# Substitutions in a minibinder against a TPR repeat protein

The target was a tetratricopeptide TPR_2 repeat-containing protein from Pseudomonadota. Its binding site was mostly helical, with a loop near the C terminus also taking part.

Target sequence: MNLLTGTESAELFGGDAPPSVRHLIDSVRGAARDEIGAALWTAVLSAPRSLPAYYLLYKFHAGAGELNEAHQVASKALAVAAEQARLARDWRMVRADDADFSRPGPARFWLFTLKALAFIHLRLDERDEARALLGKLRAIDPLDRVGFGVVEALLARVGGG

Starting binder, 63 residues in three helices: MSRAQRAARKVAKQKIEALEERARESGSEEKIQEHLSQIREIRRYIRNYTEGNLEEVADYLLR

Co-folded model of the target and the binder:
Amino acid sequence: MNLLTGTESAELFGGDAPPSVRHLIDSVRGAARDEIGAALWTAVLSAPRSLPAYYLLYKFHAGAGELNEAHQVASKALAVAAEQARLARDWRMVRADDADFSRPGPARFWLFTLKALAFIHLRLDERDEARALLGKLRAIDPLDRVGFGVVEALLARVGGG
Amino acid sequence: MSRAQRAARKVAKQKIEALEERARESGSEEKIQEHLSQIREIRRYIRNYTEGNLEEVADYLLR
């Protein structure tokens, strides 16, 4: 299982993962994939406002190629992050000046999650939705600080398919 | 260099710089080696980049 590193935690959440998330990670170290998935789902369900728990869970599913599950969790994570960042519930209505997307916290996590959704949609061959998400990402983050340019390049390469 | 390769290199550079900073700040040799190992793996993906493996590279970098 690829776990939250100090690098990702500081960049997204402004510090180390909360003790509960770190304890969860430790408790499933070396466990079977099904056991890891069950523990992460339990963490999300028992702490439904914990952004790091959502992050770990949707990365877990995406890494396993379980794209429908990853989409479900990332969509929920996006909604929870939007509420905490005081962003519109509908991502299509969010504008670049609605928050400071360059600062660690819910708004930056929201932006990274939007990127994850774009990649998930592309992997599901849902090109129109991926294109819409990438358009929003470029509008909010024109210098591509979160790295969605890789997803843009993938979309452009398979444009004929 | 293609647009896709430039985009991949940009993400890799950002990740490597963050990992280098974490390694310099760590007081644990074990943590330092973890960060250095991740840097080496990122560099391996970029060194071996082809237009044919972009999806694999993207999957790794965006994980």

The binder's first helix lay along the target from Leu143 to Val150, while its third helix met target Phe119, Val150 and Leu154 and the basic residues around them. All structures and changes in binding described here were predicted, and none was measured. Each trial made one substitution in the best design so far, called the template, and was judged against it.

## Trial 1: A7Y

Binder Ala7, in the first helix, rested against target Gly149 and Val150. With tyrosine in its place, affinity was predicted to fall steeply, and the template was kept. The variant could not be placed reliably on the target. Alanine facing glycine lets two backbones come close, so there was probably no room for a ring.

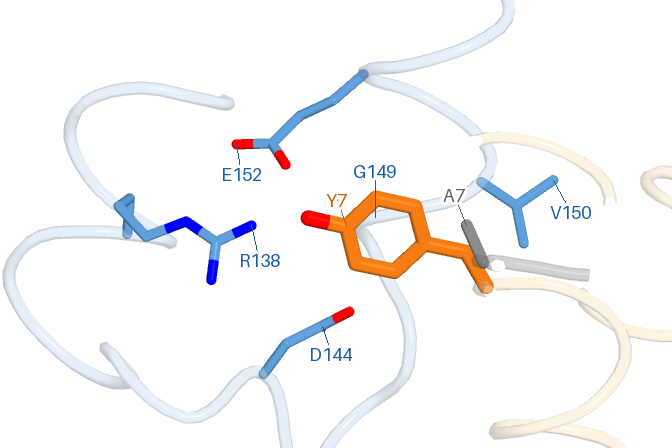
A7Y beside target Gly149 and Val150, with the old side chain in gray, the new one in orange and target residues in blue. Dashes in these pictures mark polar contacts in a single prediction; the text goes by what most predictions agree on, which may be fewer bonds.

## Trial 2: K10M

Binder Lys10, a turn further along, hydrogen-bonded to the backbone of target Leu143 and Asp144. As a result of K10M, predicted affinity decreased, so lysine stayed. No trustworthy pose emerged. Methionine has no side-chain donor for backbone carbonyls, which may explain the loss.

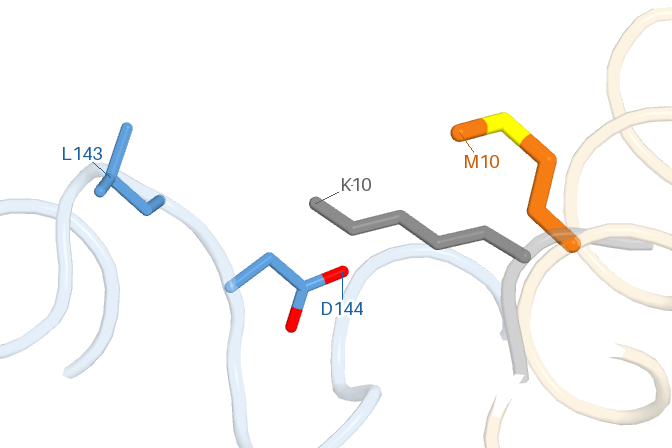
K10M with target Leu143 and Asp144.

## Trial 3: L54W

Binder Leu54, in the third helix, lay against target Leu154 and Arg157. Modelling of L54W indicated impaired binding, and leucine was retained. The variant's position on the target was uncertain. Both residues are hydrophobic, but the broad, rigid indole plausibly fitted this spot less well.

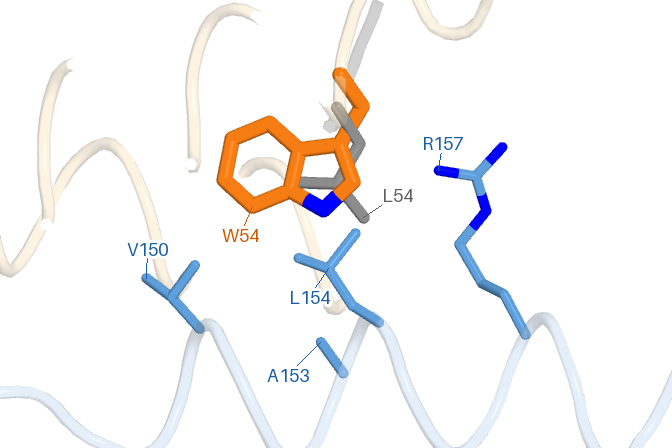
L54W near target Leu154 and Arg157.

## Trial 4: Y49M

Binder Tyr49 sat in the loop before the third helix, without lasting contact with the target. Taken alone, the Y49M variant was predicted to bind far more tightly, and it became the template.

Met49 made no lasting contact either, but the interface shifted elsewhere. Binder Arg3 and Ala4 reached target Ala153, and the backbone of binder Leu62 hydrogen-bonded to target Lys115. Binder Lys10 lost its bond to target Leu143, and binder Ala58 left target Leu154. The loop may have altered how the helices settled, although no direct contact explained the gain.

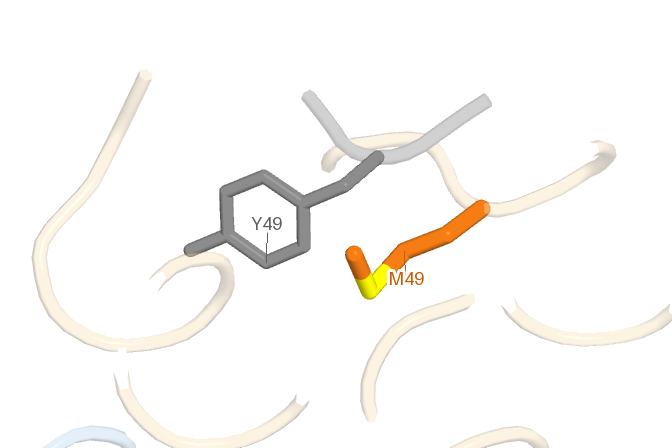
Y49M, with no target residue near enough to be drawn.

## Trial 5: R22Q

Binder Arg22, late in the first helix, only grazed target Thr7, Ala10 and Glu11. Computed binding after R22Q was on par with that of the template, which was kept. Gln22 leaned on target Thr7, and the positive charge appeared dispensable.

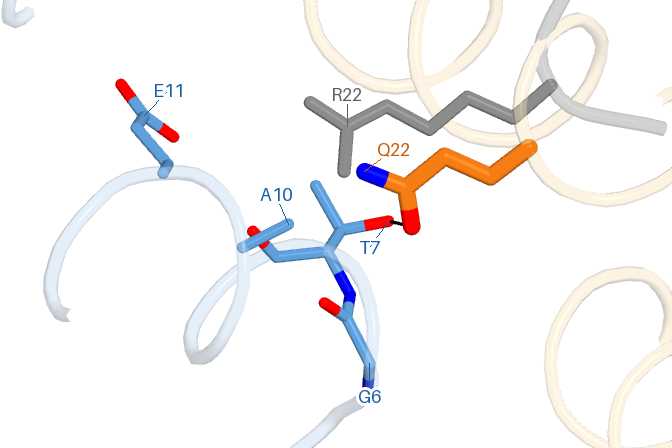
R22Q near target Thr7, Ala10 and Glu11.

## Trial 6: A4I

Binder Ala4, early in the first helix, touched target Ala153. If the binder carried A4I, its affinity was expected to fall sharply, so alanine remained.

Ile4 reached target Ala153, Leu154 and Arg157, and binder Leu62 picked up target Val151. However, binder Leu54 lost its hold on target Leu154 and Arg157, and binder Glu51 lost its backbone hydrogen bond to that arginine. Isoleucine apparently crowded out its neighbours, a reminder to weigh new contacts against those they displace.

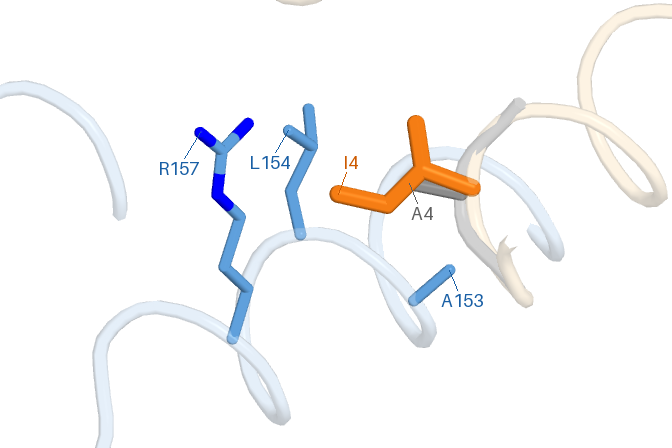
A4I with target Ala153, Leu154 and Arg157.

## Trial 7: L19R

Binder Leu19, in the first helix, sat against target Thr7. As a result of L19R, modelled affinity dropped greatly, and the substitution was discarded. There was no dependable pose to inspect. One possibility is that a charged group was poorly accommodated where a nonpolar side chain had supported the binder's fold or the interface edge.

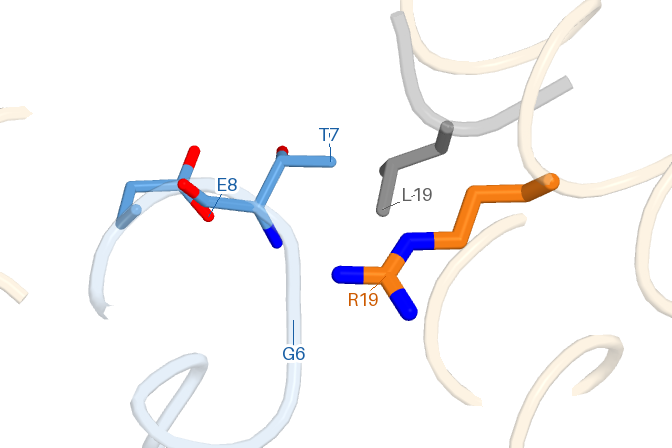
L19R near target Gly6, Thr7 and Glu8.

## Trial 8: Q38G

Binder Gln38, in the second helix, contacted target Thr5. The prediction for Q38G was essentially unaltered binding, and the template stood. Gly38 had no persistent target contact, which suggested that the glutamine had contributed little.

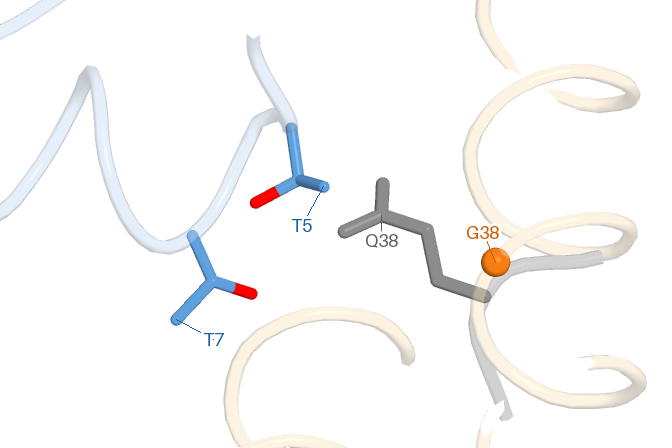
Q38G with target Thr5 and Thr7.

## Trial 9: A8I

Binder Ala8, in the first helix, just brushed target Val150. On its own, A8I was predicted to tighten binding, and it joined Y49M in the template. Ile8 settled against target Val150, although binder Leu62 stopped packing against target Lys115. The larger branched side chain probably filled space beside the valine and buried more nonpolar surface. The same exchange had fared very differently a turn away, at binder position 4.

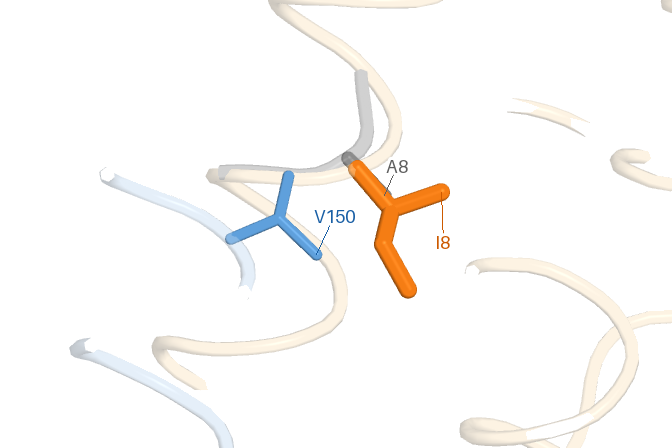
A8I beside target Val150.

## Trial 10: D59Y

Binder Asp59, in the third helix, touched target Phe119 and formed a salt bridge with target Arg123. Predicted binding after D59Y roughly matched that of the template, so aspartate stayed.

Tyr59 hydrogen-bonded to the backbone of target Lys59 and Gly63 and lay against target Ala62, Gly63 and Phe119. Binder Glu55 took over the bridge to Arg123, and binder Leu62 regained its packing with target Lys115. Meanwhile, binder Lys31 lost a salt bridge to target Asp16, and binder Glu51 its backbone bond to target Arg157. Gains and losses seemingly cancelled.

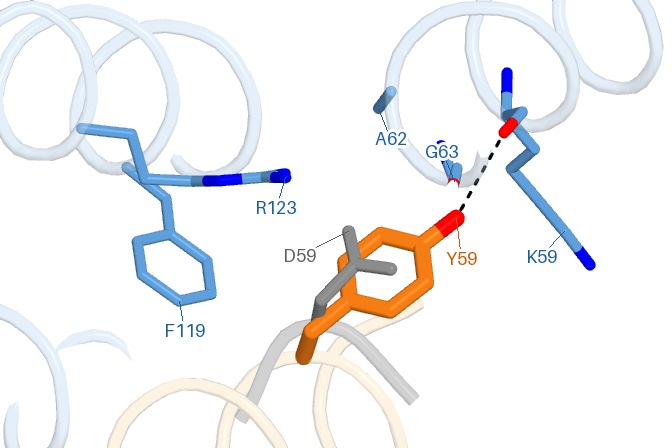
D59Y among target Lys59, Ala62, Gly63, Phe119 and Arg123.

## Trial 11: R22W

Binder Arg22 now skimmed only target Thr7 and Ala10. With tryptophan there, affinity was expected to fall, and the template was unchanged. Trp22 did pack against target Thr7 and Glu11, so the contacts offered no clear explanation. A bulky ring may have suited this polar edge poorly.

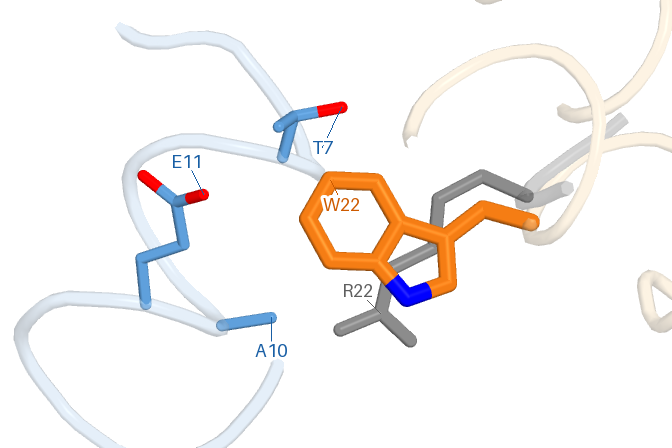
R22W with target Thr7, Ala10 and Glu11.

## Trial 12: Q38R

Binder Gln38 still rested on target Thr5. Following Q38R, computed affinity held about level, and glutamine was kept. Arg38 formed a salt bridge with target Glu8, while the one between binder Lys31 and target Asp16 disappeared. This may have been an even trade, or, as glycine had suggested, the position mattered little.

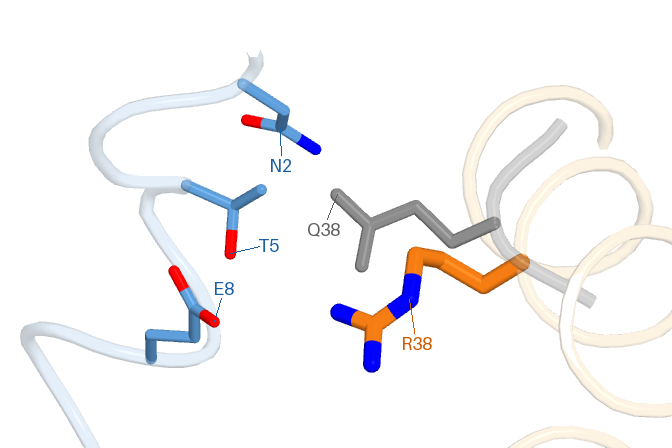
Q38R near target Asn2, Thr5 and Glu8.

## Trial 13: V11Y

Binder Val11, midway along the first helix, contacted target Val150. Modelling of V11Y indicated improved binding, and the substitution was carried forward with Y49M and A8I.

Tyr11 spread across target Val146, Gly147 and Val150. Binder His35 also gained a hydrogen bond to target Thr7, while binder Ala7 lost contact with target Val150. Glycine leaves its backbone accessible to a flat ring, so the gain plausibly came from covering more of the target loop than valine could.

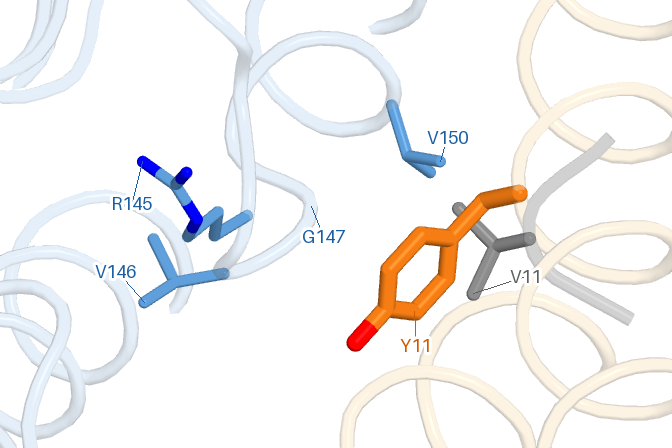
V11Y with target Val146, Gly147 and Val150.

## Trial 14: L19M

Binder Leu19 by now made only glancing contact with target Thr7. Taken alone, the L19M variant was predicted to bind about as tightly as the template, and it was not adopted. Met19 had no stable target contact, and binder Arg63 came near the similarly charged target Lys59. Compared with L19R, this suggested that nonpolar character mattered more here than touching the target.

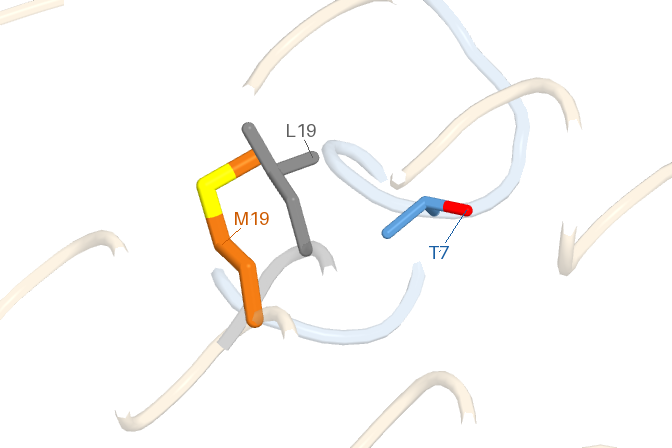
L19M near target Thr7.

## Trial 15: R3F

Binder Arg3, at the start of the first helix, lay against target Ala153. Modelled binding after R3F was comparable to that of the template, which remained in place. Phe3 touched the same alanine, and its ring presumably offered little beyond arginine's nonpolar stem.

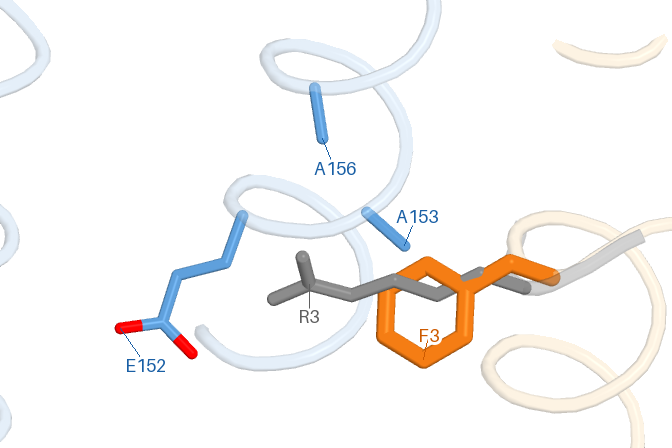
R3F with target Glu152, Ala153 and Ala156.

## Trial 16: R22N

Binder Arg22 remained in light contact with target Thr7 and Ala10. If the binder carried R22N, its affinity was expected to hold steady, and arginine stayed. Asn22 scarcely reached target Glu11. As with glutamine, a polar side chain seemed sufficient at this edge.

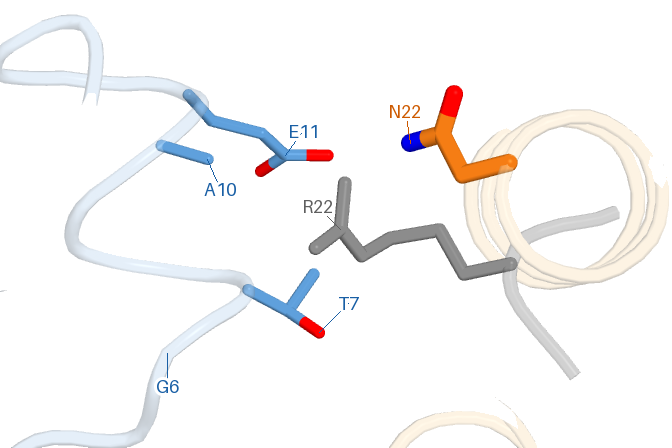
R22N near target Thr7, Ala10 and Glu11.

## Trial 17: R3E

R3E reversed the charge of binder Arg3, which rested on target Ala153. Predicted affinity stayed about the same, and the template was kept. Glu3 only grazed that alanine, and binder Arg63 again approached target Lys59. Since basic, aromatic and acidic residues performed alike, this position probably contributed little.

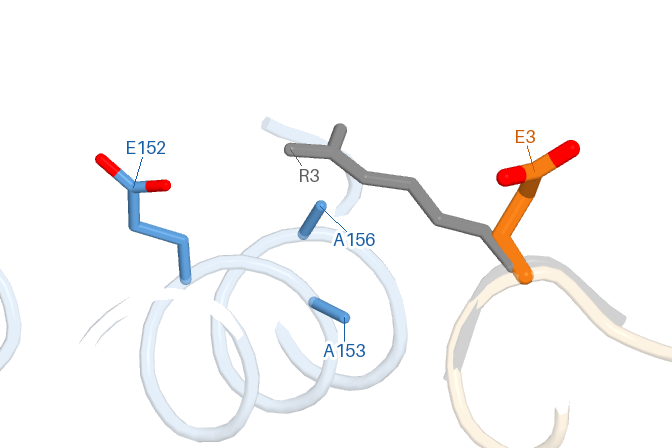
R3E with target Glu152, Ala153 and Ala156.

## The A8I/V11Y/Y49M design

The best design overall carried A8I/V11Y/Y49M. It was predicted to bind far better than the starting binder, and its interface was modelled with confidence.

Final sequence: MSRAQRAIRKYAKQKIEALEERARESGSEEKIQEHLSQIREIRRYIRNMTEGNLEEVADYLLR

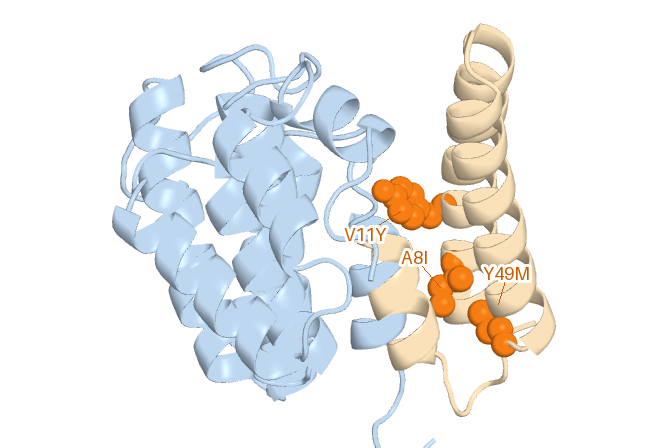
The whole complex, with the target in pale blue, the binder in pale orange and the A8I/V11Y/Y49M side chains as orange spheres.

## What this target wanted from a binder

The predictions favored hydrophobic coverage of target Val146, Gly147 and Val150, supplied by a branched aliphatic side chain at binder position 8 and an aromatic one at 11. They also strongly favored methionine over tyrosine at binder position 49, apparently for indirect reasons.

In the binder's third helix, Leu54 covered target Leu154 and Arg157, while binder Ala58 and Leu62, neither of them varied, met target Phe119. Acidic binder residues Glu51 and Asp59 paired with target Arg157 and Arg123, respectively, although tyrosine could stand in for Asp59. Binder positions 3 and 38 tolerated very different side chains, and position 22 accepted the polar ones tried.

The predictions argued against bulk at binder positions 4 and 7, tryptophan at 22 or 54, arginine at 19, and methionine in place of Lys10. Larger side chains seemed to help where there was open nonpolar surface to cover, as around target Val150, while alanine remained preferable where the two chains already lay close.